The target is a bacterial PAC domain-containing protein.

Target sequence: MDILSSVMSMKLDLYGQMDTQDPDTGAIKKEWNYIDTIYCSAKGLISNTISARSSDRQLLDNRYKNEQFIQIRTIEKLNMRHKIKNLRNKENKYIWTELDYPTETPTVFEIVGVTPITDPFGTIIGYNSTAKRSENQEIGI

Starting minibinder: SDEEREAFLREIVRAIVELALAKGLGSLEEAKLYARGYYYALRQFADDPDELFVGVEDAEDFLDLTREVFEEVMAERAAQ

Computed backbone of the complex, before any changes:
């Protein structure tokens, strides 16, 4: 029995990047394919250090405040070639959405960092991934 | 309900204790060390930690629950 999975009820749809070569130009293009639906726990990052630093880090912090970041906990290891879509709670309600009136669509996130979580003896028991709102919201075509 | 949530939390703690025993951590102190690590992992992974940890405000409360469950498990095993 997986102890950590028993306390997670949210779900996400996992997409993987596949590089394909355009046969006419030889250029590499990225295609996104559905891999699986997995259980997770996801939370928004609260990063409101309004106590601003007066430096280049303050400018970076201002850009950071305008980007949406979330933390995603999973048993499965994610990586930076993954995007996620359709993040939803146990009632299948989408948690993060993009409004293009009158339509709401689930936000697409891309993985920007992955950290293993270990038990006290160093055995990996899960992963904590940092994800950001993807600049390209069109996947799964 | 609170009763259902308490029962669920105790089942999780029992699974942790049984996993510690399966790993050869057979003393109360070893099981408590193992459970302390899981307390922090559970707070990260749970959908709603405050809902999960009914009656448990900190790690020491969790370890008190762990001791109770450890003693139950060991008494059950001794009776077999």
């Amino acid at each position: 029995m997986d102890i950590l999975s028993s306390v997670m009820s949210m779900k996400l749809d996992l997409y993987g990047q596949m590089d394909t070569q355009d046969p006419d130009t030889g250029a590499i293009k990225k295609e996104w394919n559905y891999i699986d639906t997995i259980y997770c726990s996801a939370k928004g990052l609260i990063s409101n250090t309004i106590s601003a630093r007066s430096s280049d880090r303050q400018l970076l912090d201002n850009r950071y405040k305008n980007e949406q970041f979330i933390q995603i906990r999973t048993i499965e290891k994610l990586n930076m070639r993954h995007k996620i879509k359709n993040l939803r709670n146990k009632e299948n309600k989408y948690i993060w959405t993009e409004l293009d009136y009158p339509t709401e669509t689930p936000t697409v996130f891309e993985i920007v960092g992955v950290t293993p979580i270990t038990d006290p003896f160093g055995t990996i028991i899960g992963y904590n991934s940092t994800a950001k709102r993807s600049e390209n919201q069109e996947i799964g075509i | 309900s609170d009763e259902e949530r308490e029962a669920f939390l105790r089942e999780i703690v029992r699974a942790i204790v049984e996993l510690a025993l399966a790993k050869g951590l057979g003393s109360l102190e070893e099981a408590k060390l193992y459970a302390r690590g899981y307390y922090y992992a559970l707070r990260q992974f749970a959908d709603d930690p405050d809902e999960l940890f009914v009656g448990v405000e900190d790690a020491e409360d969790f370890l008190d629950l762990t001791r109770e469950v450890f003693e139950e498990v060991m008494a059950e095993r001794a009776a077999q």

All structures and effects on binding described here are computed, and only experiments could confirm them.

## Variant 1: F8Y and D47V

Binder Phe8, in helix 1, grazes target Ser6 and Val7. The binder's loop residue Asp47 makes a backbone-to-backbone hydrogen bond with target Val7, lies against Met8 and Ser9, and hydrogen-bonds to Ser9. What do F8Y and D47V do together?

Prediction: The pair is expected to reduce affinity, so the starting design stays. Tyr8 bonds to the backbone of target Ser6. Val47 keeps the bond to target Val7 and meets Met10 and Ser41, but loses the bonds to Ser9. That loss may be the cost, though neither replacement is tested alone.

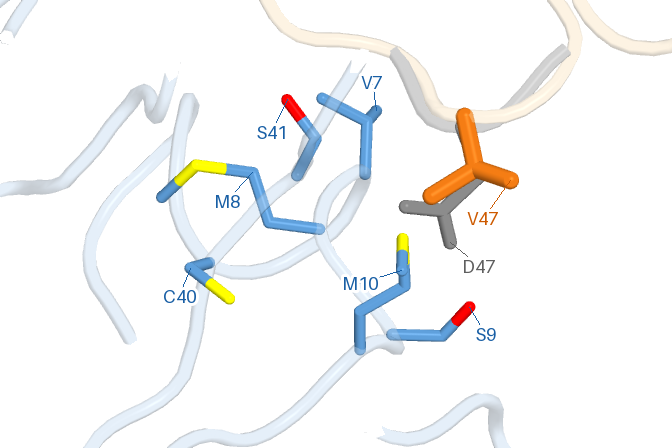
D47V, with the old side chain gray, the new one orange and target residues Val7 to Met10, Cys40 and Ser41 blue. Here and below, any dashes link polar atoms that lie close in one sampled model; some don't hold up in repeat predictions, and the text doesn't count them.

## Variant 2: K23E and A46S

In the binder, Lys23 of helix 1 brushes target Asp119, and Ala46 in a loop rests on target Val7. How does K23E with A46S fare?

Prediction: This variant is expected to reduce affinity and is dropped. Ser46 still rests on target Val7, while Glu23 has no lasting partner. Binder Leu33 gains target Phe121, and binder Tyr34 loses target Pro120. Repulsion between Glu23 and target Asp119 is plausible, but the serine may contribute too.

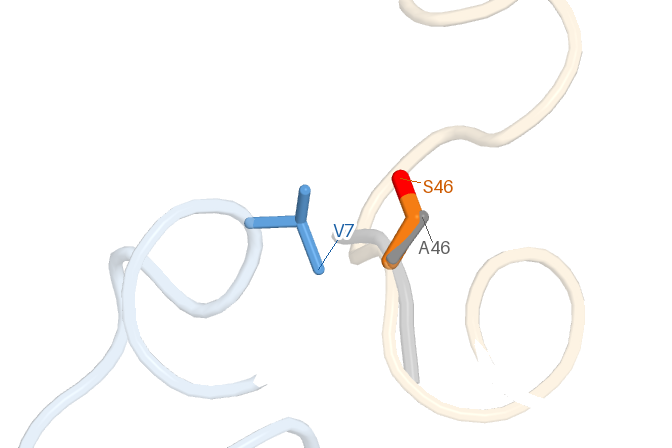
A46S beside target Val7.

## Variant 3: A41I

Binder Ala41, in helix 2, touches target Leu4. What happens when A41I enlarges this side chain?

Prediction: A41I is expected to enhance affinity and is carried forward. Ile41 reaches target Ile117 and Ile125 as well as Leu4, probably filling hydrophobic space that a methyl group leaves empty. Binder Tyr34 also gains a hydrogen bond to target Asp119, while binder Leu42 loses contact with target Leu4.

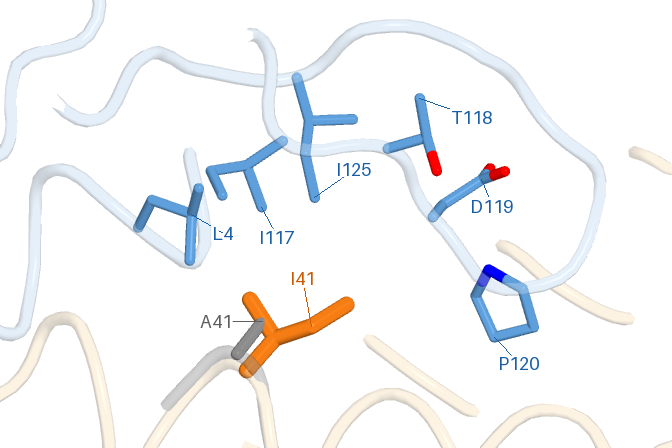
A41I among target Leu4, Ile117 to Pro120 and Ile125.

## Variant 4: P49A

Pro49 lies in a binder loop and makes only glancing contact with target Lys43. Does P49A matter?

Prediction: Affinity is expected to fall relative to the best design so far, so proline stays. Ala49 has no steady target contact. Binder Asp47 gains a hydrogen bond to target Ser41, but binder Ile41 and Phe45 lose target Leu4 and Gly126, respectively. Proline's rigid ring may help hold the loop and the preceding helix in position.

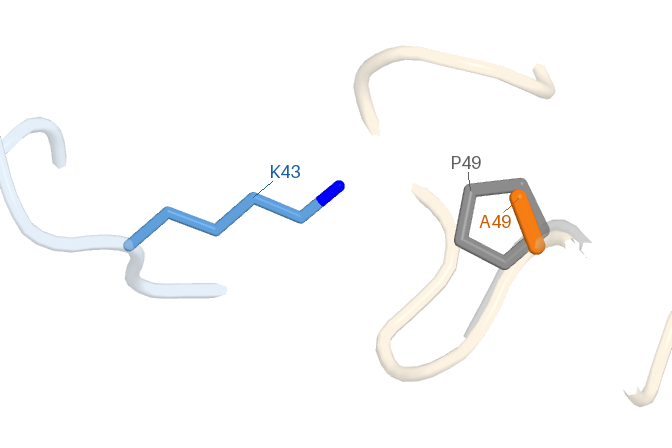
P49A near target Lys43.

## Variant 5: Y34R

Binder Tyr34, in helix 2, hydrogen-bonds to target Asp119 and lies against it and Pro120. What follows from Y34R?

Prediction: The replacement is expected to reduce affinity and is not kept. Arg34 bonds to the backbone of target Pro120 and touches Pro120 and Phe121, without pairing with Asp119. Binder Lys23 also loses a salt bridge that it makes to target Asp119 in the best design so far. Despite new contacts from helix 1, the added positive charge seems a poor trade for these interactions.

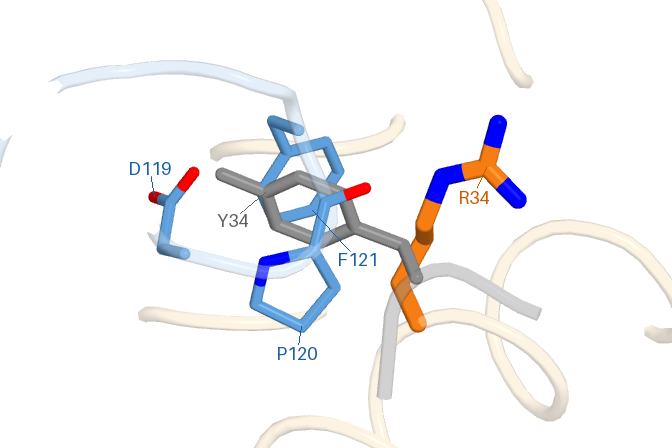
Y34R with target Asp119, Pro120 and Phe121.

## Variant 6: D47P

Binder Asp47 joins its loop to the target through hydrogen bonds with Ser9 and the backbone of Val7. What is the effect of D47P?

Prediction: D47P is expected to reduce affinity sharply, and aspartate is retained. Pro47 touches target Ser41, but the hydrogen bonds vanish and binder Ala46 loses target Val7. Proline has neither a backbone NH nor a polar side chain, which probably explains the broken bonds.

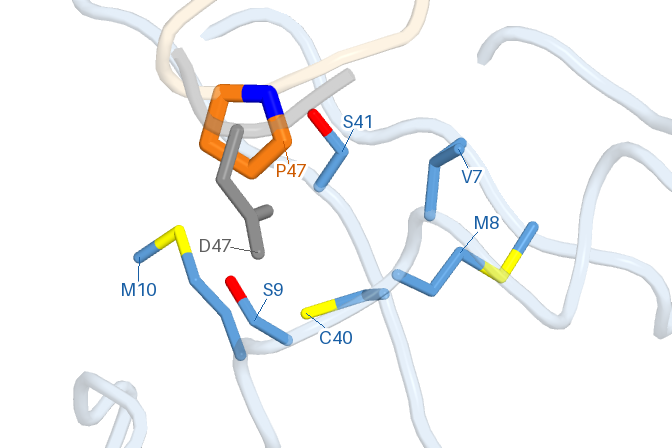
D47P with target Val7 to Met10, Cys40 and Ser41.

## Variant 7: I16E

In the best design so far, Ile16 of helix 1 only skims target Ile3. How does I16E change binding?

Prediction: Glutamate here is expected to reduce affinity and is set aside. Glu16 still skims target Ile3, and binder Glu11 gains target Met1, so the contacts do not explain the result. A charge may simply be costly in these hydrophobic surroundings.

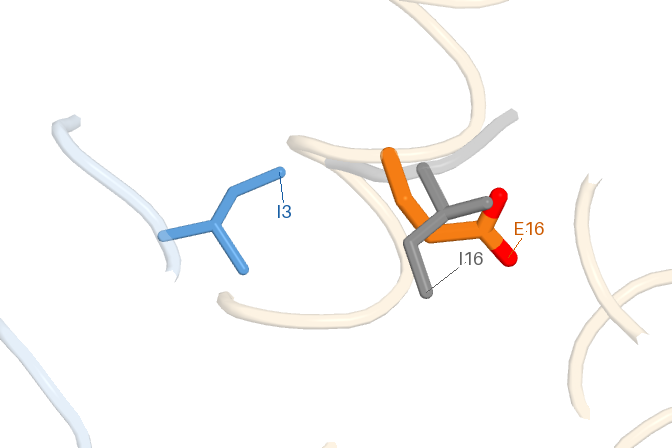
I16E next to target Ile3.

## Variant 8: F8K

Binder Phe8 now rests against Ser6 in a target helix. What does exchanging its ring for a flexible, charged chain in F8K do?

Prediction: Affinity is expected to stay about the same, and Phe8 remains. Lys8 hydrogen-bonds to the backbone of target Ser6, while binder Glu11 and Gln44 pick up contacts with target Met1 and Arg73, respectively. The new polar link may make up for the ring's lost packing.

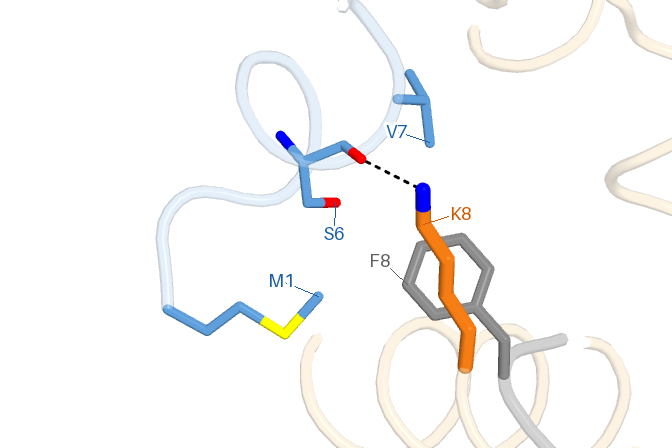
F8K with target Met1, Ser6 and Val7.

## Variant 9: V13I and I16V

In the binder's first helix, Val13 has no steady target contact and Ile16 lightly touches target Ile3. What comes of combining V13I and I16V?

Prediction: Together they are expected to enhance affinity, and both join A41I in the best design so far. Ile13 stays off the target, Val16 settles against target Ile3, and binder Ile12 gains target Val7. The helix may sit more snugly, but the gain cannot be assigned to either replacement alone.

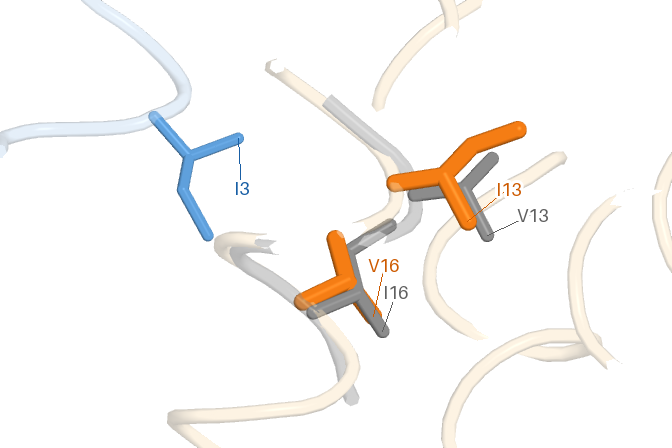
I16V and V13I with target Ile3.

## Variant 10: F45V

Binder Phe45 ends helix 2, contacting target Leu4, Met8, Arg73, Ile117 and Gly126, with a backbone hydrogen bond to target Ser41. How does F45V compare?

Prediction: F45V is expected to leave affinity essentially unchanged and is not adopted. Val45 keeps the backbone bond and target Leu4, Met8 and Arg73. Binder Ile12 and Ile41 lose target Val7 and Leu4, respectively. New links from binder Asp47 to target Ser41 and from binder Ile41 to target Asp119 may compensate.

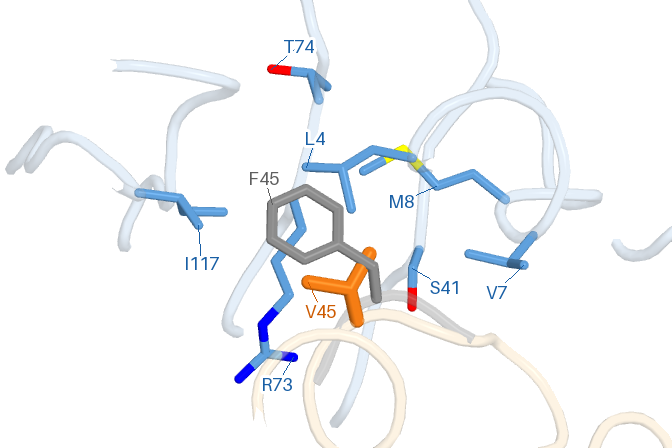
F45V amid target Leu4, Met8, Ser41, Arg73 and Ile117.

## Variant 11: F8I

The ring of binder Phe8 lies on target Ser6. What if F8I puts a branched aliphatic side chain there?

Prediction: The change is expected to reduce affinity, so Phe8 stays. Ile8 makes no persistent contact with the target. Since lysine reaches target Ser6 and is tolerated, reach appears to matter more than hydrophobicity at this position.

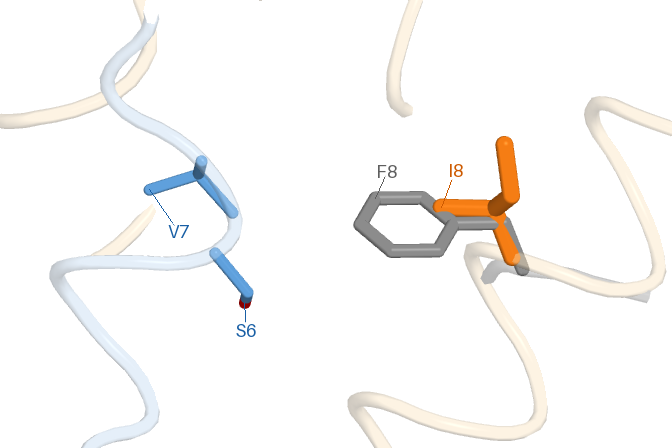
F8I beside target Ser6 and Val7.

## Variant 12: L42M

Binder Leu42, in helix 2, sits against target Val7. What is the outcome of L42M?

Prediction: A large reduction in affinity is expected, and leucine is kept. Met42 contacts target Ile3 instead of Val7, and binder Ile12 loses that valine too. Leucine's branched shape probably fits here in a way that the longer, unbranched methionine cannot, although both are hydrophobic.

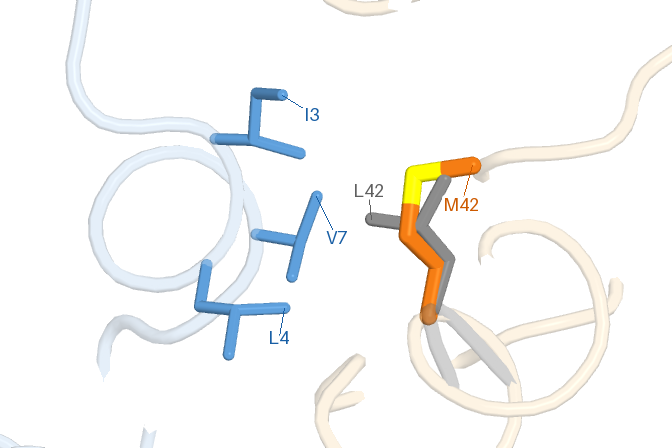
L42M with target Ile3, Leu4 and Val7.

## Variant 13: K23E

In the best design so far, Lys23 forms a salt bridge with target Asp119. What does K23E do by itself?

Prediction: Reversing the charge is expected to reduce affinity, so lysine remains. Glu23 touches target Phe121, the salt bridge is gone, and binder Tyr34 loses both its hydrogen bond and its packing with target Asp119. Like charges probably push this region apart, which would also fit variant 2.

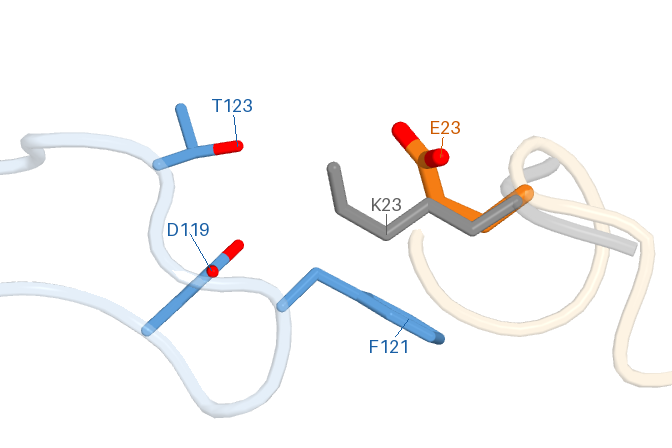
K23E near target Asp119, Phe121 and Thr123.

## Variant 14: F45S

Binder Phe45 spans target Leu4, Met8, Arg73, Ile117 and Gly126. How does the small polar side chain of F45S perform?

Prediction: Little change in affinity is expected, and the design keeps Phe45. Ser45 retains target Leu4 and the backbone bond to target Ser41, and adds a hydrogen bond to target Arg73. Binder Asp47 again bonds to target Ser41. As with valine, the ring looks dispensable, perhaps because polar contacts offset the lost packing.

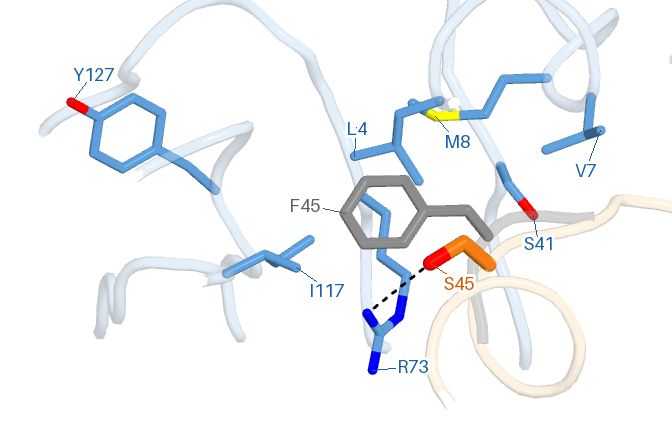
F45S amid target Leu4, Met8, Ser41, Arg73 and Ile117.

## Variant 15: V16W and D47F

Binder Val16 rests on target Ile3, while binder Asp47 hydrogen-bonds to target Val7 and Ser9. What happens with two aromatic replacements, V16W and D47F?

Prediction: The combination is expected to reduce affinity greatly and is discarded. No reliable bound arrangement emerges, so there are no new contacts to interpret. Either bulky ring might crowd the interface, and Phe47 gives up a polar side chain, but their effects cannot be separated.

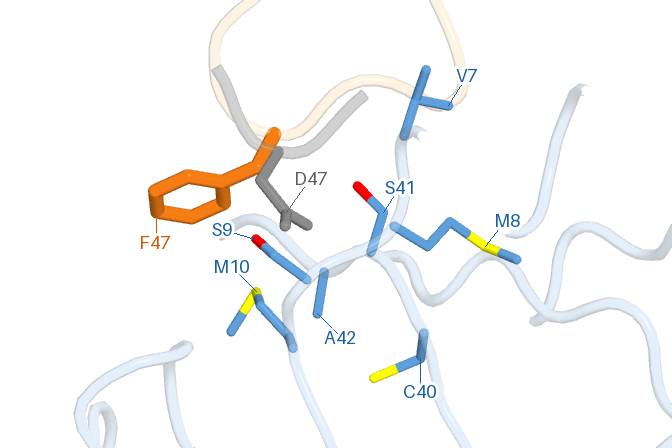
D47F with target Val7 to Met10 and Cys40 to Ala42.

## Variant 16: L42P

Binder Leu42 meets target Val7 from within helix 2. What does L42P bring?

Prediction: L42P is expected to reduce affinity severely and is rejected. The binder cannot be placed on the target with confidence. Proline likely distorts the helix while also removing leucine's fit against target Val7.

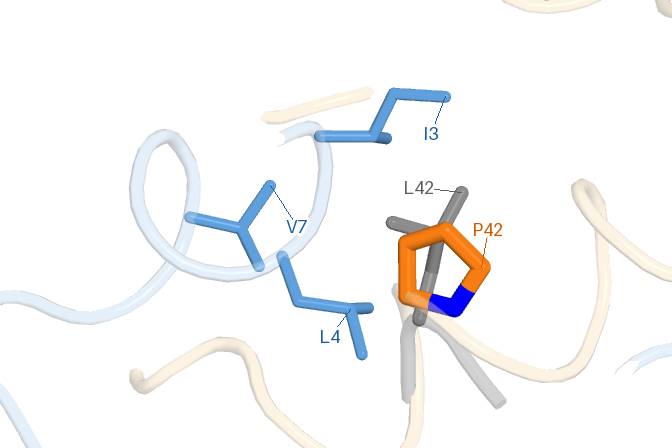
L42P with target Ile3, Leu4 and Val7.

## Variant 17: D47T

Binder Asp47 bonds to the backbone of target Val7 and to both the backbone and side chain of Ser9, and it touches target Met8. How does D47T fare?

Prediction: Threonine is expected to enhance affinity and is kept. Thr47 preserves the bonds to the target backbone at Val7 and Ser9, lies against target Met10, and bonds to target Ser41 through both backbone and side chain. It is shaped like the valine of variant 1 but carries a hydroxyl, which probably lets it combine packing with hydrogen bonding.

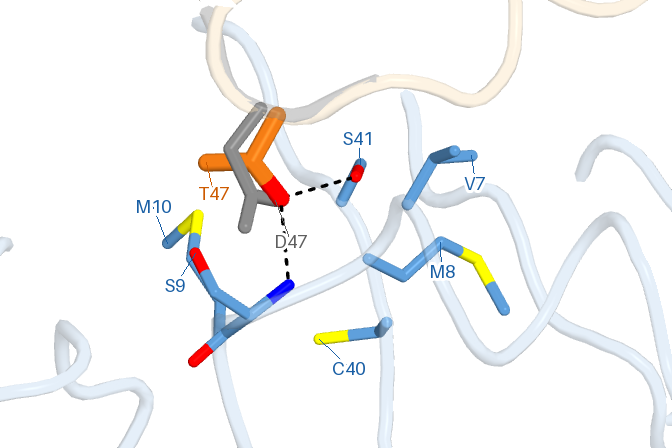
D47T with target Val7 to Met10, Cys40 and Ser41.

## The resulting design

The best design overall carries V13I, I16V, A41I and D47T. It is predicted to bind far better than the starting design, and its interface is modelled with confidence.

Final sequence: SDEEREAFLREIIRAVVELALAKGLGSLEEAKLYARGYYYILRQFATDPDELFVGVEDAEDFLDLTREVFEEVMAERAAQ

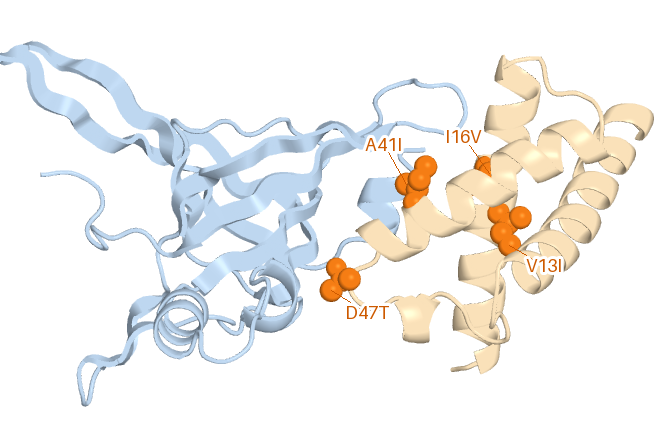
The whole final complex, with the target pale blue, the binder pale orange and the side chains that differ from the start as orange spheres.

## What this target wants

The predictions favor closely fitted hydrophobic side chains around target Ile3, Leu4 and Val7. On the binder, this means leucine at 42, isoleucine at 41 reaching target Ile125, and Val16 together with Ile13. Binder Ile12, Ala15, Tyr38, Ala46 and Leu52 complete that surface.

They also favor two polar anchors. One is a compact, hydrogen-bonding residue at binder position 47, preferably threonine, linking target Val7, Ser9 and Ser41. The other is binder Lys23 with Tyr34, both engaging target Asp119. Binder position 8 appears to need enough length to reach target Ser6, and proline is preferred to alanine at 49. Position 45 accepts phenylalanine, valine or serine, all of which keep its backbone bond to target Ser41.

In the binder, the predictions disfavor glutamate at 16 or 23, arginine at 34, isoleucine at 8 and, most strongly, methionine at 42, proline at 42 or 47, and large aromatic rings at 16 and 47 together.